User: What surface does the binder cover on this target, a reverse transcriptase-like protein from a Nitrospirota bacterium?

Target: MSKNLLIYASGWENRAGKAIVKIRIKDEDNLRLLRYINETIDAKDRMEAEYEAFIHGLFNAYTLQAERVRFIFDNKEVVDLFNSKRIKNKLLKPMQDQVKKLIMGFKEVKVEYLEPIQEEVALAG

Starting binder: SEPERILRYYLRRLLRFLPDLARVLSSQGGDSPYNIPFFFIVLPTYIEFIFRRFRRKLARAKAKQ

Structure prediction before any mutation:
């Protein structure tokens, strides 16, 4: 059981209104992988897919009994939208509302953007 | 049938989630951060989440007929 989680979340639309959601949940202290989700879902665009990953990750954080959660997204728009608290559009609003409700159960929820590749660390190994 | 298979899949996911949430809410050692109000918020939200996926999958299946 972990009280602090590090969650890598991504979603991207493929053609035909389907999207792939990938979520990796790690213990923030020792970086061990606790859960991995890889799903194909129906979504109209990438933002919807990213928010599906967000919401699914939050539910897993509850069942893992997390107190603090750090999300790392591969889409800066999700990060900016969450931090600005603006409503994107009518289609995304229900999902944004669900996120707002779900984060209330944690002591802290941080949302960060995955920076471009920082590969010099791998070469040092 | 395809609609019935889709229904069973998402219903099973819902039924797996309920015991897990109940265990979390009931397993406080005297200082649990989770209380009844959050259970009443989280559970309805999960039902909405699952139902949204079910309806989308079903609508997609009908569109491919």
């Amino acid at each position: 059981m972990s009280k602090n989680l590090l969650i890598y979340a991504s979603g991207w639309e493929n053609r035909a209104g389907k999207a792939i959601v990938k979520i990796r949940i790690k213990d923030e202290d020792n970086l061990r992988l606790l859960r991995y989700i890889n799903e194909t879902i129906d979504a109209k665009d990438r933002m919807e897919a990213e928010y599906e990953a967000f919401i699914h990750g939050l539910f897993n954080a509850y069942t893992l009994q997390a107190e603090r959660v750090r999300f790392i997204f591969d889409n800066k728009e999700v990060v900016d939208l969450f931090n600005s608290k603006r409503i994107k559009n009518k289609l995304l609003k229900p999902m944004q509302d669900q996120v707002k409700k779900l984060i209330m159960g944690f002591k802290e929820v941080k949302v960060e953007y995955l920076e471009p590749i920082q590969e010099e660390v791998a070469l040092a190994g | 049938s395809e609609p019935e298979r889709i229904l069973r899949y998402y219903l099973r996911r819902l039924l797996r989630f309920l015991p897990d949430l109940a265990r979390v809410l009931s397993s406080q050692g005297g200082d649990s951060p989770y209380n009844i109000p959050f259970f009443f918020i989280v559970l309805p939200t999960y039902i909405e989440f699952i139902f949204r996926r079910f309806r989308r999958k079903l609508a997609r299946a009908k569109a491919k007929q």

Reply: Its two helices cover a largely helical face. Target Ile55, Phe59, Tyr62 and Leu102 form a hydrophobic patch, bordered by polar Gln65 and Gln98 and a charged stretch containing Lys18, Glu39, Asp42, Glu48 and Glu52. All structures and outcomes here are model predictions, so experiments could differ.

User: Would N35K strengthen the binder's grip?

Reply: Yes, predicted binding improves, making this the running best. Neither Asn35 nor Lys35, in the binder's second helix, keeps a steady hold on the target, so contacts don't explain the gain.

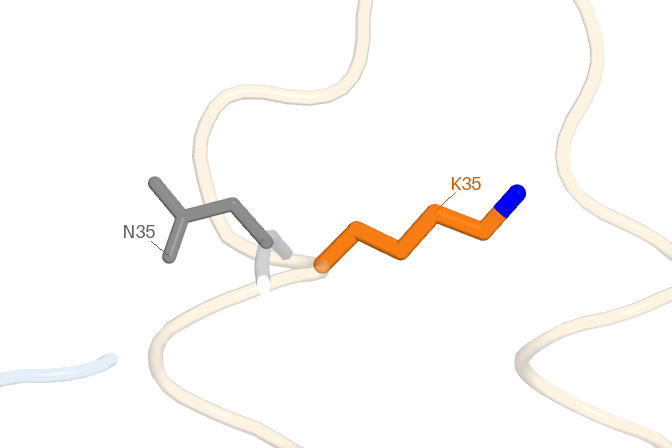
N35K, with no target residue nearby; close-ups show old side chains gray, new ones orange and target residues blue. Only one of the repeated predictions is pictured each time, with dashes for its possible hydrogen bonds; only those that persist from model to model count as bonds in the text.

User: Relative to the running best, is S27D tighter or looser?

Reply: Neither; predicted affinity is similar, so Ser27 stays. Serine and aspartate both hydrogen-bond from the first helix to target Gln65.

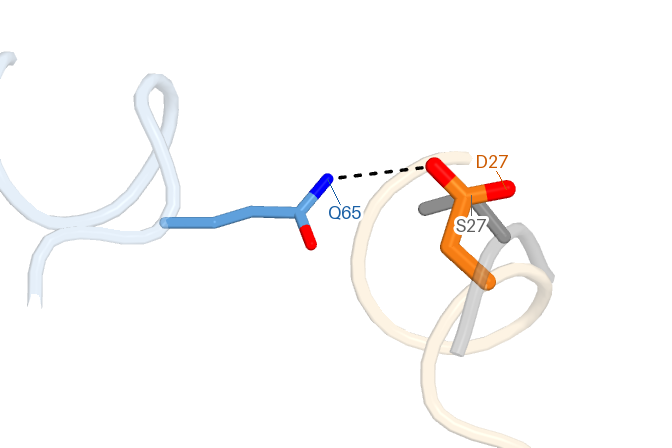
S27D beside target Gln65.

User: Does R13K cost us any binding?

Reply: No, modelled binding holds. Arg13, in the binder's first helix, forms a salt bridge with target Glu39 that the shorter lysine loses, suggesting this bridge is dispensable. Arg13 stays.

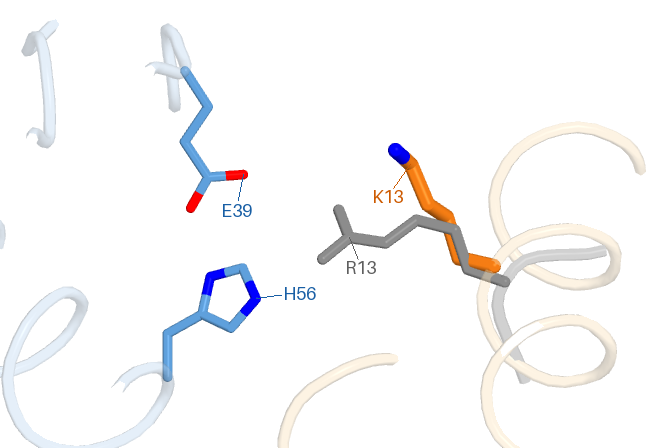
R13K with target Glu39 and His56.

User: Quick check on K57R: gain, loss or wash?

Reply: A predicted wash, so it is not adopted. Binder Lys57 pairs with target Asp42 but sits near like-charged Lys18. Arginine only grazes Asp42, and binder Arg60 loses a hydrogen bond to the target's Gly17 backbone.

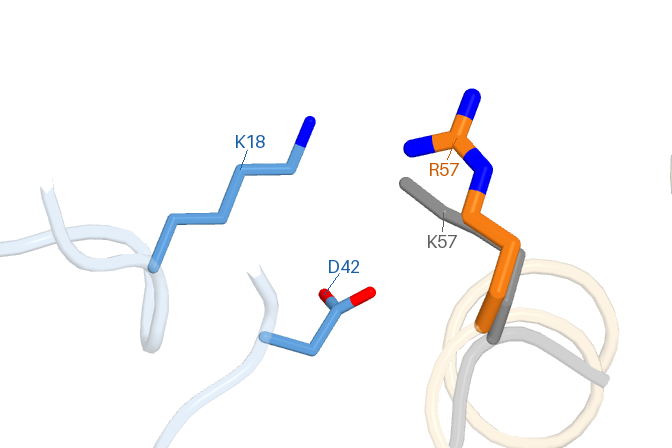
K57R with target Lys18 and Asp42.

User: Would R23Q/I41L/K57L tighten or loosen the grip?

Reply: Loosen it greatly, the predictions say, leaving no reliable bound arrangement. In the running best, binder Arg23 lies near like-charged target Arg35, and Ile41 rests against target Lys101. Leucine cannot keep Lys57's salt bridge to target Asp42, but no single substitution can be blamed.

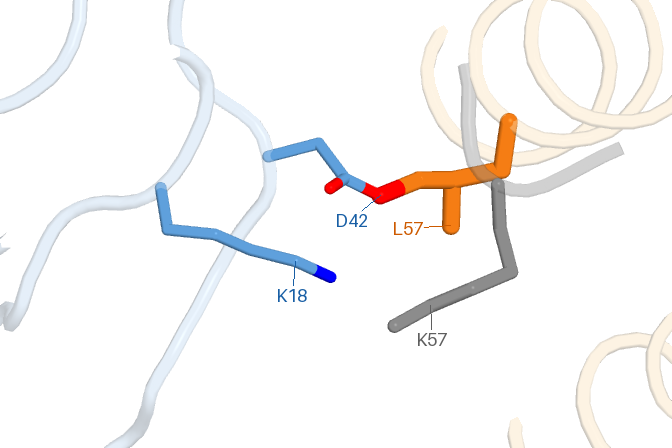
K57L with target Lys18 and Asp42.

User: Would D20V/V42I/F49I strengthen binding?

Reply: No, predicted binding is far weaker, with no dependable placement of the binder. Originally, Asp20 touches target Thr63, Val42 meets target Phe59 and Tyr62, and Phe49 covers target Ile55, His56 and Phe59. The replacements are all hydrophobic, so shape may be the problem, though their effects cannot be separated.

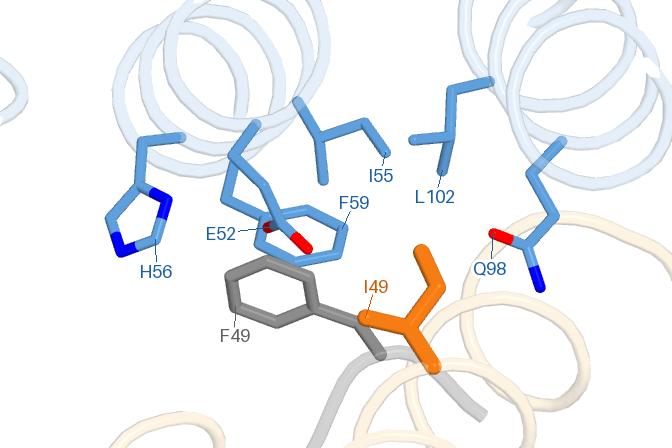
F49I with target Ile55, His56, Phe59 and their neighbours.

User: Is Q28L/F49Q/R53K tighter or looser?

Reply: Far looser in the prediction, and its position on the target is uncertain. Binder Gln28 loses the polar group that bonds to target Gln65, Phe49 loses its ring, and Arg53, which bridges target Glu39 and Glu52, is shortened. A polar glutamine plausibly suits the hydrophobic patch poorly, but it is not tested alone.

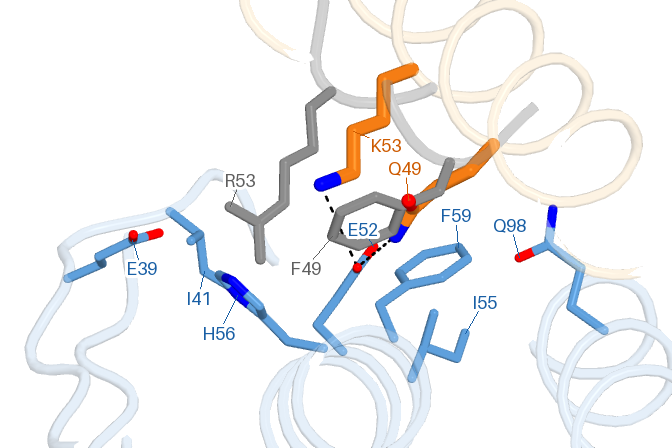
F49Q and R53K with target residues including Glu39, Glu52 and Phe59.

User: Does F51T cost us anything?

Reply: Yes, predicted binding drops. Neither residue steadily contacts the target, yet binder Ser27 loses target Gln65 and binder Phe38 loses target Tyr62. Threonine may support the second helix less well than phenylalanine.

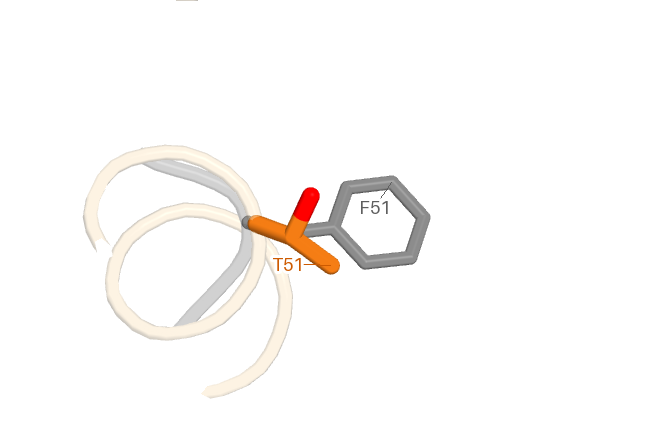
F51T, with no target residue close enough to draw.

User: R13P: gain, loss or wash?

Reply: A predicted loss. The bridge to target Glu39 disappears, as does binder Arg52's to target Glu52, although binder Phe49 now touches Glu52. Since lysine gives up Glu39 harmlessly, proline's disruption of the helix is the likelier cause.

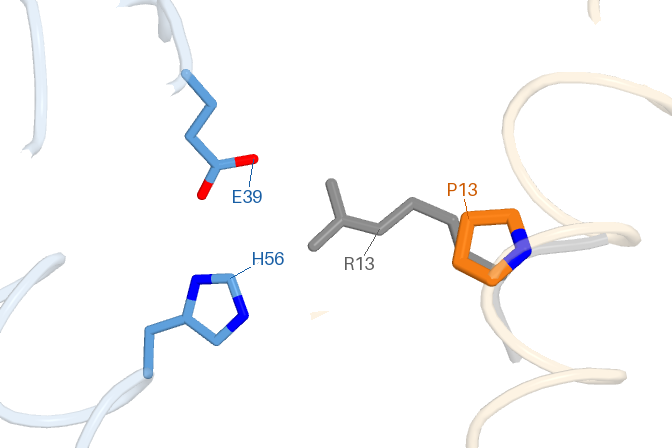
R13P with target Glu39 and His56.

User: Would R60E tighten or loosen the grip?

Reply: It is predicted to loosen it greatly. Binder Arg60 lies against target Gly17 and Lys18, bonding to the Gly17 backbone and pairing with Asp42. Glutamate keeps none of this, perhaps repelled by Asp42. The binder shifts, trading contacts elsewhere, and its Glu48 loses a hydrogen bond to target Gln98.

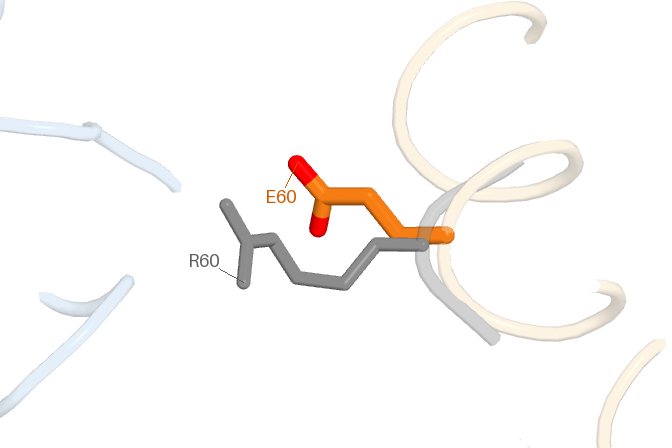
R60E, with the old binder laid onto the new pose and no target residue close enough to draw.

User: Would F39V/T45S/K57R strengthen the grip?

Reply: Yes, modelled binding improves, and all three substitutions enter the running best. Binder Thr45 touches target Phe59, Gln98 and Leu102; the smaller serine keeps Phe59 and hydrogen-bonds to Gln98 through side chain and backbone, while binder Glu48 loses its bond there. Arg57 pairs with target Asp42 without the close approach to Lys18, and binder position 39 makes no lasting contact either way. Serine's bonding is an appealing explanation, but the gain belongs to the combination.

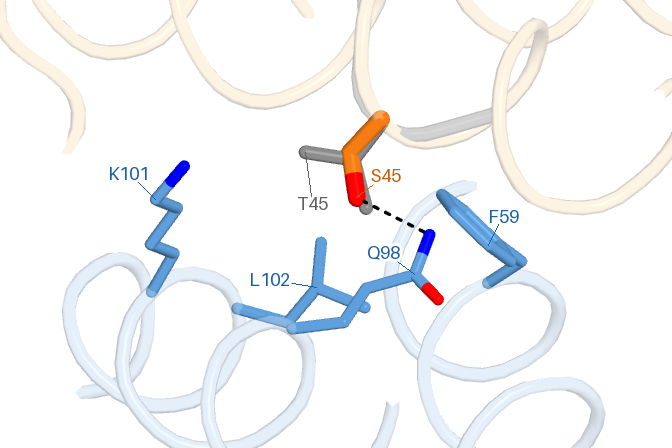
T45S with target Phe59, Gln98, Lys101 and Leu102.

User: Against that running best, is R53S tighter or looser?

Reply: Much looser, as computed. Binder Arg53 forms salt bridges with target Glu39 and Glu52, whereas serine scarcely reaches Glu52. Binder Arg13, Phe17 and Phe38 also lose contacts, suggesting wider disturbance.

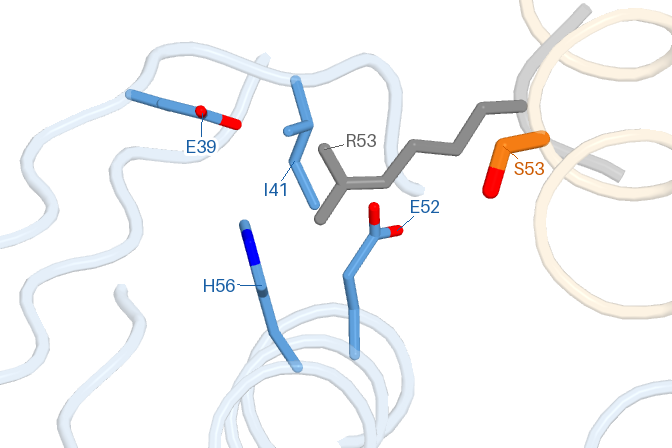
R53S with target Glu39, Ile41, Glu52 and His56.

User: Does R53L cost us binding?

Reply: No, predicted binding holds, though Arg53 is retained. Leucine also gives up the salt bridges and only brushes target Glu52, and binder Phe17 and Phe49 shed contacts. Lost charge alone therefore cannot explain serine's result; bulk or a preference for helices may matter more.

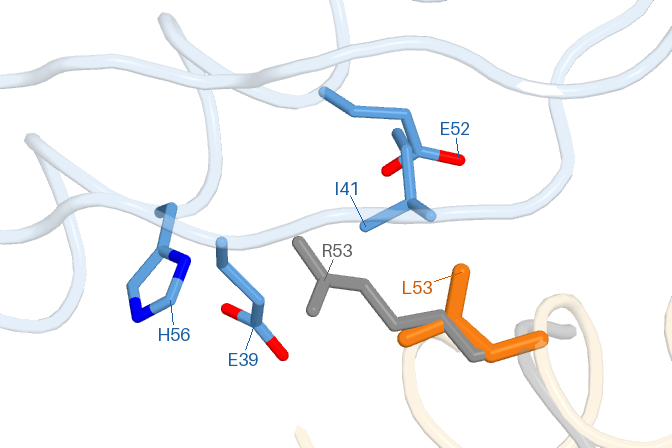
R53L with target Glu39, Ile41, Glu52 and His56.

User: I41L on its own: gain, loss or wash?

Reply: A wash in the prediction, so Ile41 stays. Either hydrophobic side chain lies against target Lys101. Elsewhere, binder Glu48 meets target Gln98 while binder Phe17 leaves target Phe59.

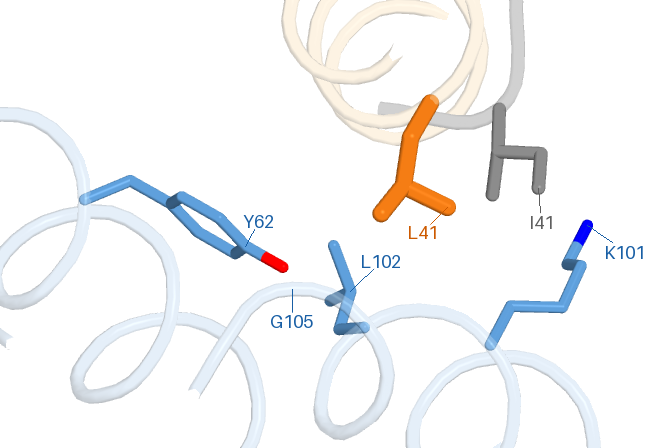
I41L with target Tyr62, Lys101, Leu102 and Gly105.

User: Would D31E/Y34F/V42A tighten or loosen the grip?

Reply: Loosen it, by prediction. Binder Val42 touches target Phe59, Tyr62 and Leu102, while alanine reaches only Tyr62. Binder loop position 31 stays unengaged, and Phe34 gains just a glancing touch on target Gln65 and Ala66. Thinner hydrophobic packing may outweigh a new salt bridge from binder Glu48 to target Lys101, though V42A is not isolated.

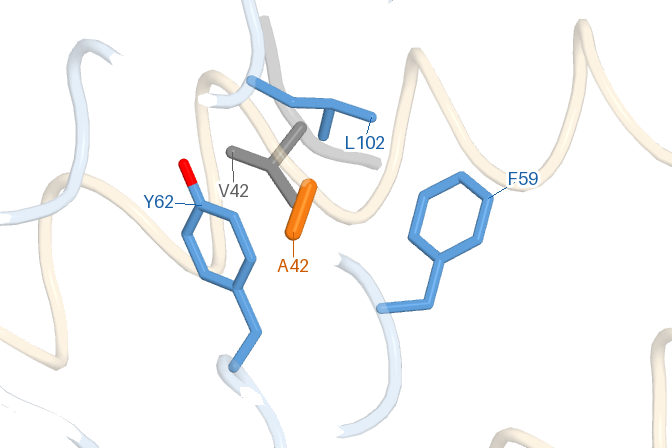
V42A with target Phe59, Tyr62 and Leu102.

User: Would V24T/R52G/R53Q strengthen binding?

Reply: No, predicted binding falls sharply, and no trustworthy complex emerges. Binder Val24, against target Thr63 and Gln65, turns polar, and position 53 loses its charge. Glycine strips away Arg52's contacts with target Glu52, Met95 and Gln98 and may destabilize the helix. Any of these could contribute.

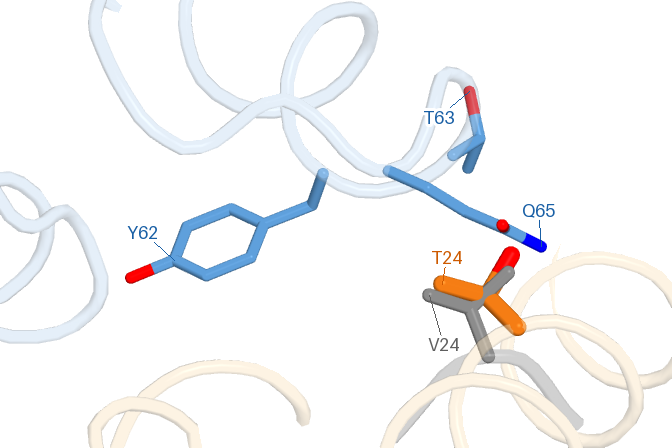
V24T with target Tyr62, Thr63 and Gln65.

User: Is P44D tighter or looser?

Reply: Tighter, as modelled, and it becomes the running best. Neither residue holds a steady target contact, but binder Val24, Phe38 and Glu48 gain target Tyr62, Leu102 and Gln98 respectively, while Arg60 loses a bond to the target's Ala16 backbone. Removing proline may let the second helix seat better.

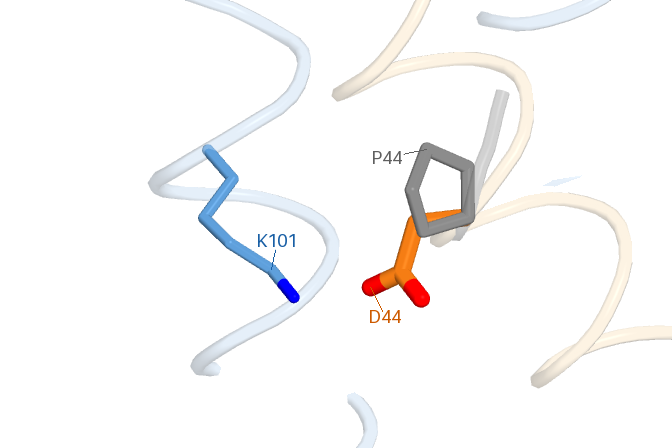
P44D near target Lys101.

User: Does E48L/R53K/R60Q cost us anything?

Reply: Yes, binding is predicted to weaken. Binder Leu48 still touches target Gln98, but Lys53 keeps only target Glu52, losing Glu39. Neutral Gln60 skims target Lys18 and Asp42 without arginine's salt bridge. That fits the R60E result, although the substitutions share responsibility.

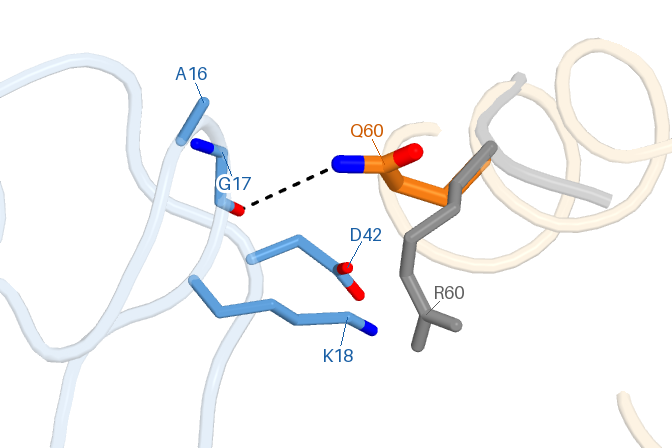
R60Q with target Ala16, Gly17, Lys18 and Asp42.

User: P3E: gain, loss or wash?

Reply: A predicted wash, so Pro3 stays. At the start of the binder's first helix, neither residue engages the target.

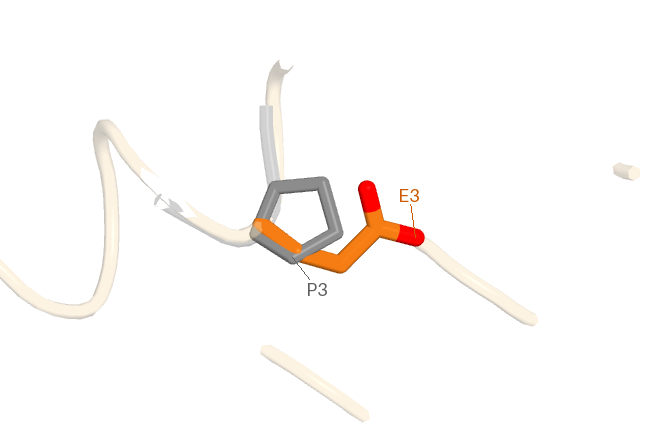
P3E, with no target residue close enough to draw.

User: Which design is best overall?

Reply: The one carrying N35K/F39V/P44D/T45S/K57R. It is predicted to bind far better than the start, with a confidently modelled interface.

Final binder: SEPERILRYYLRRLLRFLPDLARVLSSQGGDSPYKIPFVFIVLDSYIEFIFRRFRRRLARAKAKQ

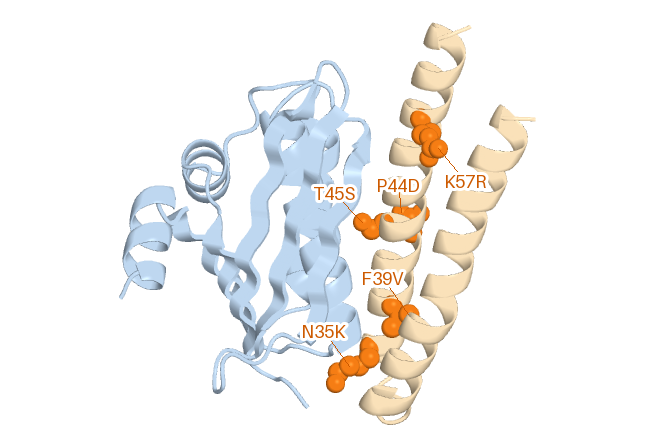
The final complex, target pale blue and binder pale orange, with substituted side chains as orange spheres.

User: What does this target want from a binder?

Reply: The predictions favor hydrophobic cover around target Phe59 and Tyr62, supplied by binder Phe17, Val24, Phe38, Val42, Tyr46 and Phe49. Designs altering Val42 or Phe49 fare worse, though always alongside other substitutions. Small, polar Ser45 appears to suit target Gln98.

Along the acidic stretch, the best design has binder Arg52 and Arg56 facing target Glu52, and Arg60 facing target Asp42. Binder position 53 seems to need a sizeable side chain, with arginine or leucine serving. Binder positions 13, 27 and 41 tolerate the conservative substitutions tried.

Residues without steady contacts also count: the predictions favor binder Lys35, Phe51, and aspartate over proline at 44. They argue against proline at binder position 13, threonine at 51, serine at 53 and glutamate at 60.